# Mutating a minibinder against a Drosophila suppressor-of-stellate-like protein

The target is suppressor-of-stellate-like protein isoform X1 from Drosophila serrata.

Target sequence: MSEKQGTRPFASAPVCSWIKWFTGLQGHNFLCRVPSDYIMDRFNTIGLETLVPNFKLTLDIILDPDVAGVVWNKSVDPTDLETLFGLIHARYILTSSGLEAMCKKYESGEFGMCPKFYCKGQNTLPVGLSDDWGHSNVKLYCPRCRDVFQPNSSCCLLDGAMFGTTFPHMFFMQMPELRPHPPEEKYVCRSITRI

Starting binder: MSRRDRQLRQLLNFLTFLAFNAAGLSPENIKEFSVEREGDEIVLRVRLVDISDEDFEEVFEKLSRLARLNFSEVRGSRDPRTGWIVLRLKE

Predicted complex (target, then binder):
Amino acid sequence: MSEKQGTRPFASAPVCSWIKWFTGLQGHNFLCRVPSDYIMDRFNTIGLETLVPNFKLTLDIILDPDVAGVVWNKSVDPTDLETLFGLIHARYILTSSGLEAMCKKYESGEFGMCPKFYCKGQNTLPVGLSDDWGHSNVKLYCPRCRDVFQPNSSCCLLDGAMFGTTFPHMFFMQMPELRPHPPEEKYVCRSITRI
Amino acid sequence: MSRRDRQLRQLLNFLTFLAFNAAGLSPENIKEFSVEREGDEIVLRVRLVDISDEDFEEVFEKLSRLARLNFSEVRGSRDPRTGWIVLRLKE
Repeated sequence: MSEKQGTRPFASAPVCSWIKWFTGLQGHNFLCRVPSDYIMDRFNTIGLETLVPNFKLTLDIILDPDVAGVVWNKSVDPTDLETLFGLIHARYILTSSGLEAMCKKYESGEFGMCPKFYCKGQNTLPVGLSDDWGHSNVKLYCPRCRDVFQPNSSCCLLDGAMFGTTFPHMFFMQMPELRPHPPEEKYVCRSITRI
Repeated sequence: MSRRDRQLRQLLNFLTFLAFNAAGLSPENIKEFSVEREGDEIVLRVRLVDISDEDFEEVFEKLSRLARLNFSEVRGSRDPRTGWIVLRLKE
């Protein structure tokens, strides 16, 4: 049984790349805009062709907005676009350029703050509970208390595999000067408040 | 959110991308965007800013057409004064 799809391709070329679109959506500001040059280097995508159906077509749509407009026919599964990009993103943010891009987001507080009072508004980093797609949504790591939290924003439904399990560790290995001091007053006795 | 609702959200994200690019618009023109299950409907809400009324209507028409190719029922409303587009969709 054939899937009925409108036969009309888009008449005009898209202005905006799928990457720019996707990373610019409300609730997607945890993602950095992976450069197309990184994605076009086949070394950086080795192994992903076995994880994502229609790998070549999916990659072409991610890289070339004209292909998206011409080849739309329901053979493109949008879940495959997000999966492929997410797995590329997880690799990219571990590179020097990716860490630098994520550092700017971290310093501006784009990932949100630790909810614990004694962490005094500590900026957090995104982390996955698994490197495998579909396990759970992204979580937030607080480098001060070293705990993991659910993001406060209900808008962030990104797969945790887009960030992976090792990203916060690698971030502070490359930029140890950004590591915060642990909380100072975690164990303050109530009687001490009468100084 | 169920797995099916997540798939429908991903589909609607992509259809919105196609409609915007066909109209020459970018995600900076989106102020609000949500996809939520409401009973037996999936509801897409998009609020557009900094666009002409002509472009607003073009996005509404293109997005509605793409939705009709993918859903059995599409009920759309829009208000160019506020910039809201609302599509109520049944599989």

Nothing here was measured experimentally; all structures and binding effects are computational predictions.

## 1. L18G/F33Q

Next to the starting design, the L18G/F33Q mutant was predicted to bind far worse. It could not be placed reliably on the target. L18, on the binder's first helix, had rested against target W72, while F33, on the first strand, had made a backbone hydrogen bond to target Q26. Glycine removes a hydrophobic side chain and tends to destabilize helices, making it a plausible culprit, though F33Q may have contributed.

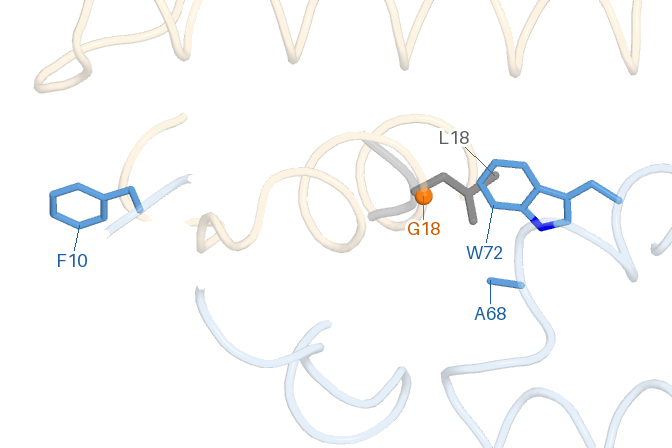
L18G near target F10, A68 and W72, with the old side chain in gray, the new residue in orange and target residues in blue. In every panel, a dashed line is a polar contact in that particular model; a bond that most other predictions lack is treated as absent in the text.

## 2. N13D/L18H

With N13D/L18H, the binder was expected to hold the target far less tightly. Again, no dependable pose emerged. Both positions lie on the first helix, where N13 had touched target L25 and L18 target W72. A charge and a polar ring probably suited these hydrophobic neighbors poorly, but their effects could not be separated.

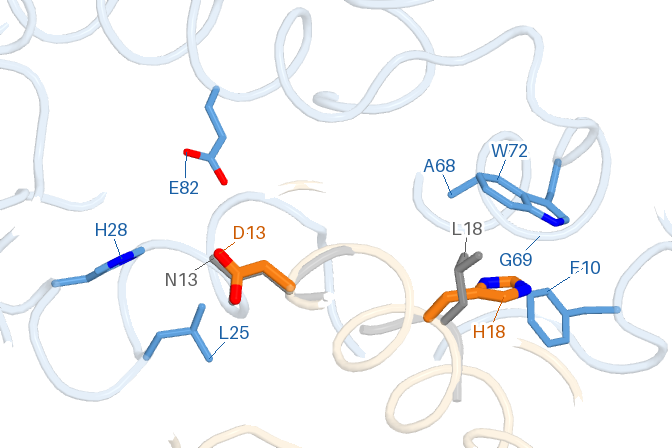
N13D/L18H laid onto the earlier design's pose, near target L25, A68 and W72.

## 3. E32L

From what the model said, E32L likely had little effect on binding. This first-strand position only grazed target Q26, whether it held glutamate or leucine. Swapping a charge for a hydrophobic group presumably matters little at the very edge of an interface. The starting design remained the running best.

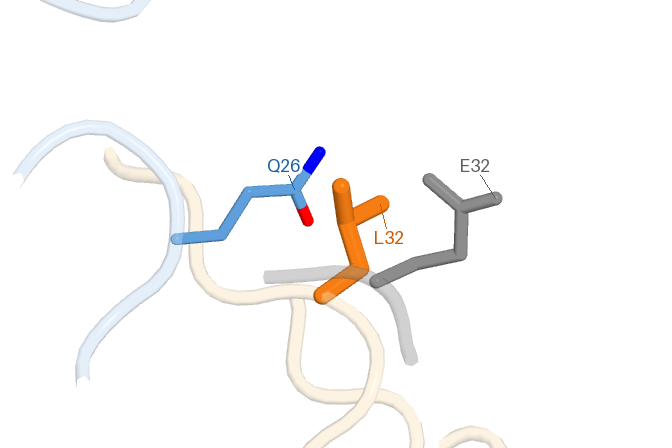
E32L beside target Q26.

## 4. Q7E/I30L

Q7E/I30L raised the predicted affinity, and this mutant became the running best. Position 7, on the first helix, still lay against target T79, and loop position 30 against target W21. Elsewhere, binder N13 traded its contact with target L25 for a hydrogen bond to W21. Binder F17 lost touch with target A68, and binder F33 lost its backbone bond to Q26. The binder may have settled more favorably around W21, though neither mutation can be credited alone.

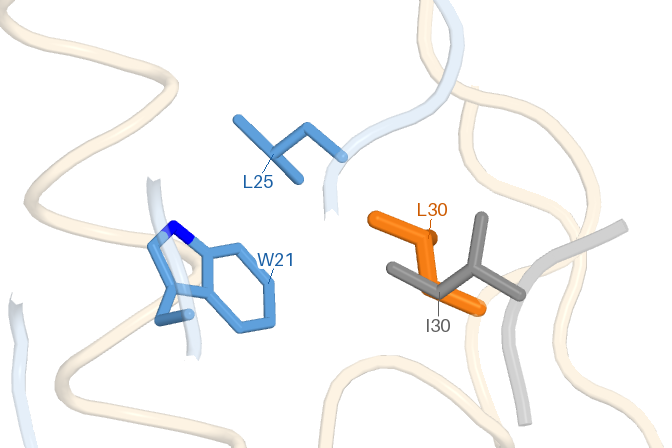
I30L beside target W21 and L25.

## 5. S26G/L69E

The S26G/L69E mutant was predicted to bind better than the running best and took its place. In a binder loop, S26 had leaned on target C16, whereas glycine only brushed C16 and W21. Position 69, on the second helix, kept its backbone hydrogen bond to target K74, and binder R6 lost a hydrogen bond to target N137. These contacts did not explain the gain. Glycine might have relaxed the loop, or glutamate might have complemented the lysine's charge.

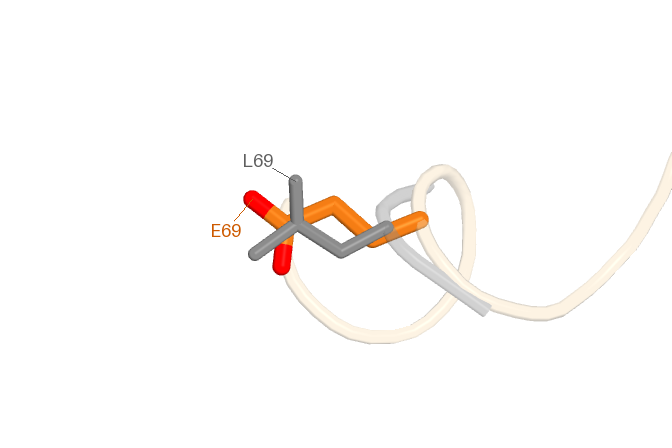
L69E, with no target residue close enough to be drawn.

## 6. G26N

With G26N, the binder appeared in the model to bind less tightly. Asparagine still skimmed target C16 but lost glycine's faint contact with W21, and a new contact between binder N21 and target V15 evidently did not compensate. This lone mutation suggested that the loop benefits from glycine's small size or backbone freedom.

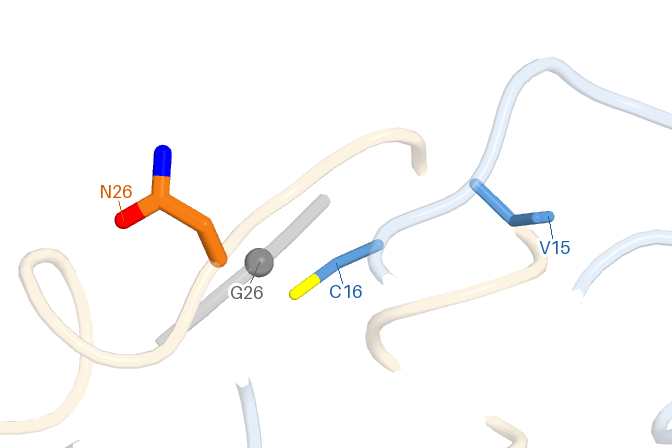
G26N beside target V15 and C16.

## 7. E7D/G26L

The model indicated that E7D/G26L likely diminished binding greatly. Aspartate kept the contact with target T79, while leucine only glanced off target C16 and K20. Such small contact changes hardly accounted for the drop. Replacing the loop glycine had already proved costly, and aspartate favors helices less than glutamate does, so both mutations may have mattered.

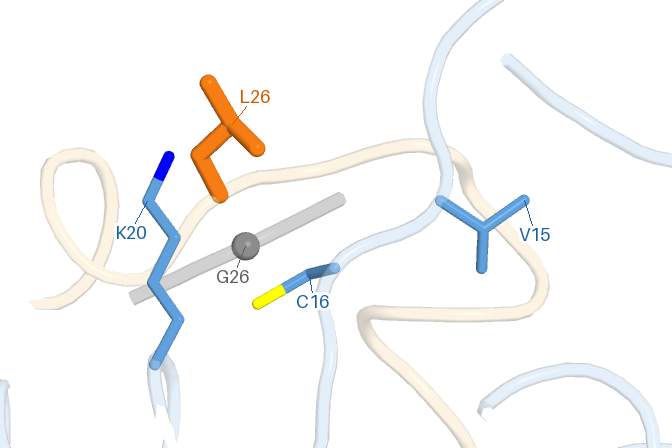
G26L near target V15, C16 and K20.

## 8. F17I/E69R

F17I/E69R sharply lowered the predicted affinity. The mutant had no trustworthy placement on the target. F17, on the first helix, had nestled among target S17, W18 and W21, and the backbone of binder E69 had bonded to target K74. Isoleucine probably could not replace a broad aromatic face between tryptophans, although putting a positive charge near K74 was another possible cause.

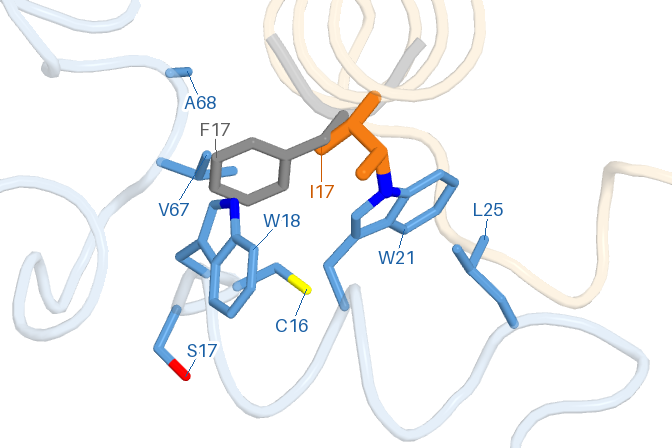
F17I among target S17, W18, W21 and A68.

## 9. F17L/L18E

Compared with the running best, the F17L/L18E mutant was computed to bind far worse. Its position on the target was uncertain. Leucine removed the ring that had met target S17, W18 and W21, while glutamate put a charge where binder L18 had covered target A68 and W72. Burying a carboxylate is costly, so this result could not show whether leucine alone would serve at position 17.

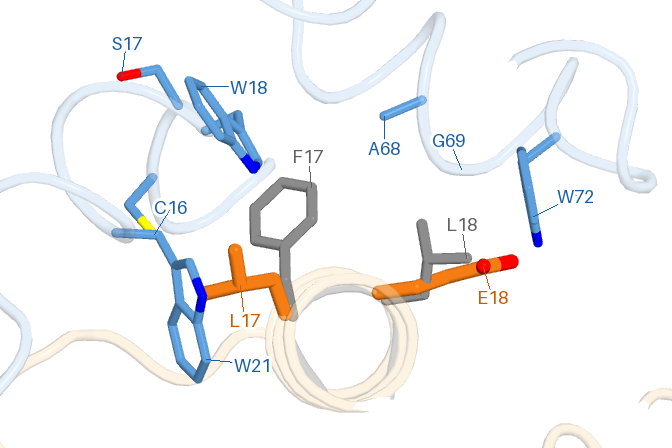
F17L/L18E laid onto the earlier design's pose, near target W18, W21, A68 and W72.

## 10. F14L/L25M

With F14L/L25M, the binder was expected to bind less tightly. F14, on the first helix, had filled a hydrophobic pocket formed by target W18, I61, W72, P78 and L81. Leucine kept W72, P78 and L81 but no longer reached W18 or I61. Binder loop position 25 only grazed target C16 before and after, so the underfilled pocket was the likelier explanation.

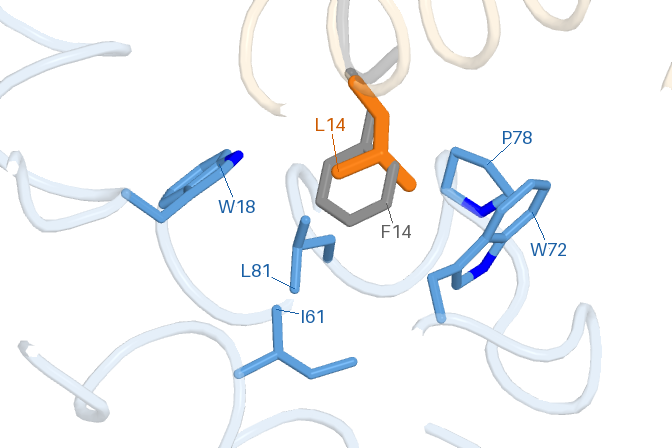
F14L among target W18, I61, W72, P78 and L81.

## 11. E32A

According to the model, E32A likely left binding about the same. Glutamate had no persistent target contact in the running best, and alanine merely brushed target Q26. Together with E32L, this suggested that neither charge nor bulk mattered much here. The mutation was not kept.

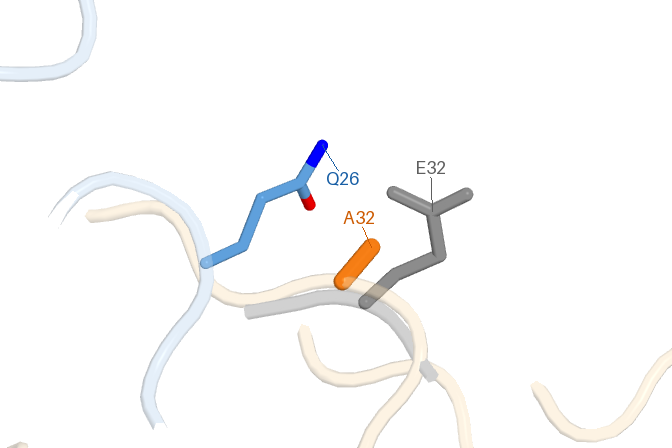
E32A beside target Q26.

## 12. F14N

F14N cut the predicted affinity steeply. Of the target pocket that phenylalanine had filled, asparagine touched only P78, and binder E69 also lost its backbone bond to target K74. A short, polar amide probably left the hydrophobic surface uncovered while gaining little in return for shedding water. With no accompanying mutation, the loss could be assigned to position 14.

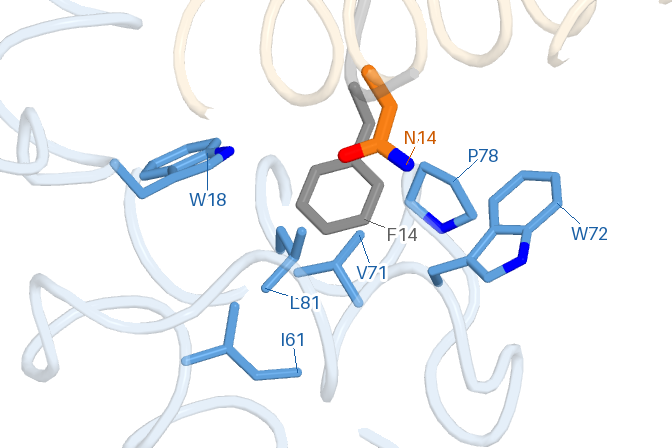
F14N near target W18, I61, W72, P78 and L81.

## 13. F20Y/E32V

Against the running best, the F20Y/E32V mutant was predicted to bind far worse. F20, on the first helix, had rested against target W21, but tyrosine lost that contact and only skimmed target G24. Position 32 had no lasting target contact with either residue. Because it had tolerated leucine and alanine, suspicion fell on tyrosine's added hydroxyl, although F20Y was not tested alone.

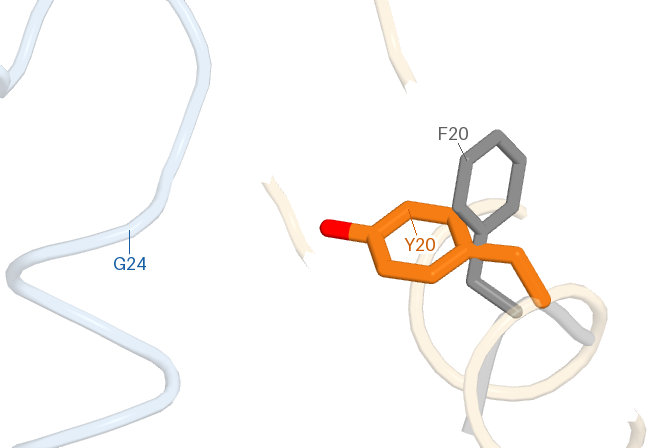
F20Y near target G24, with the old binder laid onto the new pose.

## 14. F14V

With F14V, the modelled binder held the target much less tightly. Valine retained target W72 and P78 but lost W18, I61 and L81. Being hydrophobic was apparently not enough: valine is short and a poorer helix former. Leucine, which reached more of the pocket, had cost less even with a second mutation present, suggesting that size mattered here.

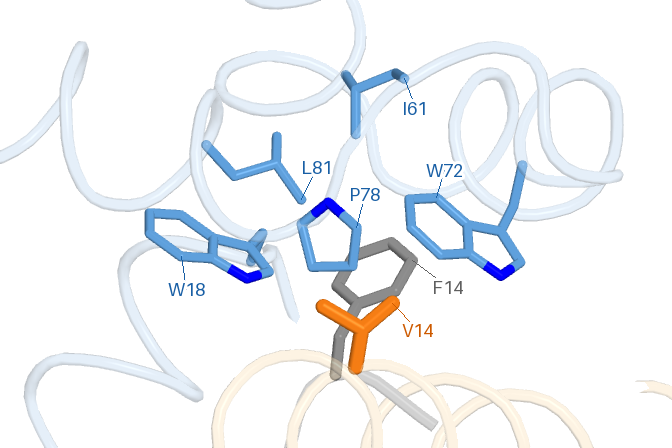
F14V near target W18, I61, W72, P78 and L81.

## 15. L18F

The model suggested that L18F likely weakened binding. Phenylalanine kept leucine's contact with target W72 but lost A68, and binder L11 came away from target P78. The larger, rigid ring may have nudged the helix out of place. Unlike position 14, this site seemed to prefer a medium-sized aliphatic side chain.

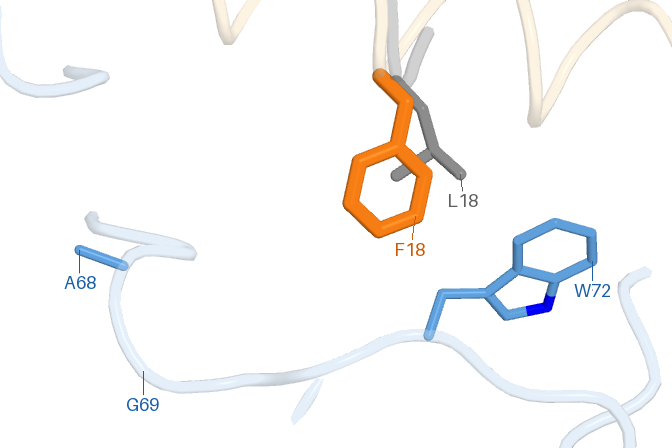
L18F beside target A68, G69 and W72.

## 16. Q10A

Q10A increased the predicted affinity, making this mutant the running best. Q10, on the first helix, had touched target T79 and E82 and hydrogen-bonded to the latter. Alanine gave up E82, kept T79 and gained P78. An exposed hydrogen bond competes with water and can be worth little, while alanine may have stabilized the helix and fitted more snugly against the proline.

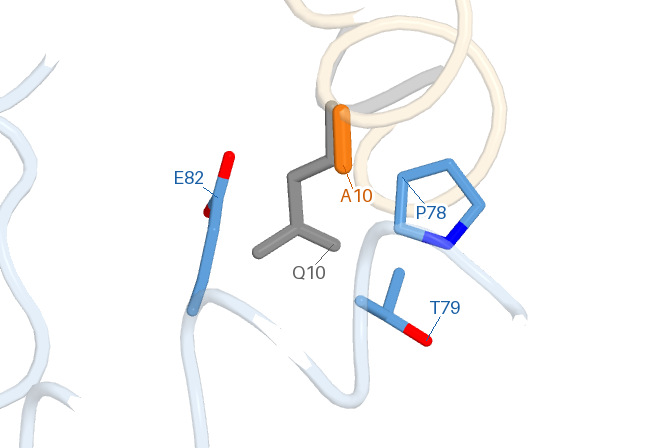
Q10A beside target P78, T79 and E82.

## 17. G24F

Next to the running best, the G24F mutant was predicted to bind about equally well. Glycine, in a binder loop, had just brushed target P14, whereas phenylalanine lay against target K4 and V15. The added contact brought no clear benefit, perhaps because this end of the target is flexible or because losing glycine offset it. The mutation was not kept.

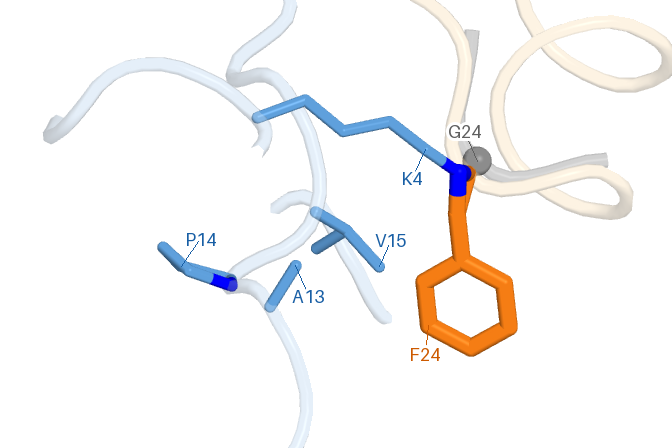
G24F near target K4, P14 and V15.

## The final design

The best design overall carried Q7E/Q10A/S26G/I30L/L69E. It was predicted to bind far better than the start, with a confidently modelled interface.

Final binder: MSRRDRELRALLNFLTFLAFNAAGLGPENLKEFSVEREGDEIVLRVRLVDISDEDFEEVFEKLSRLARENFSEVRGSRDPRTGWIVLRLKE

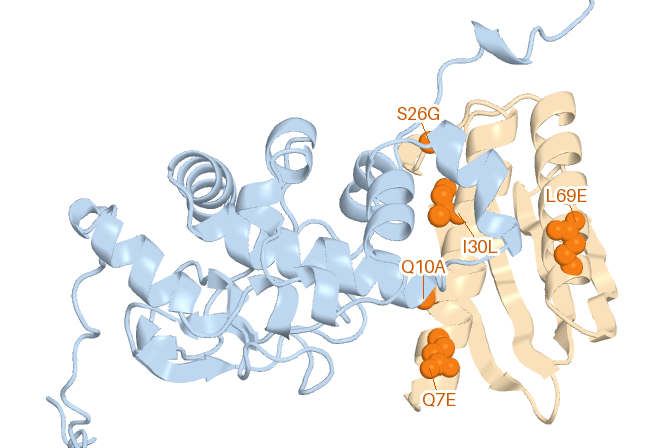
The whole final complex, with the target in pale blue, the binder in pale orange and side chains that differ from the start as orange spheres.

## What this target wants from a binder

The predictions favor a helix that presents a hydrophobic face to target W18, W21 and W72. The clearest preference is for phenylalanine at binder position 14, spanning target W18, I61, W72, P78 and L81. Leucine suits position 18, against target A68 and W72, with binder L11 and L15 also covering W72. Phenylalanine is the safest choice at binder positions 17 and 20, beside target W21, although both were changed only alongside other mutations.

Binder T16, P27 and L30 complete the surround of W21. Binder N13 hydrogen-bonds to that tryptophan, and binder N21 to the backbone of target C16. Toward the edges, the predictions favor alanine at binder position 10 and glycine at 26. Binder E7, L30 and E69 arrived in favorable pairs, so their individual value is unknown. Position 32 accepts leucine or alanine, and position 24 phenylalanine, without clear gain.

The predictions argue against smaller or polar residues at binder position 14, a bulky ring at 18 and larger side chains at 26. Less directly, they discourage glycine or polar residues at 18, aliphatic replacements at 17 and tyrosine at 20.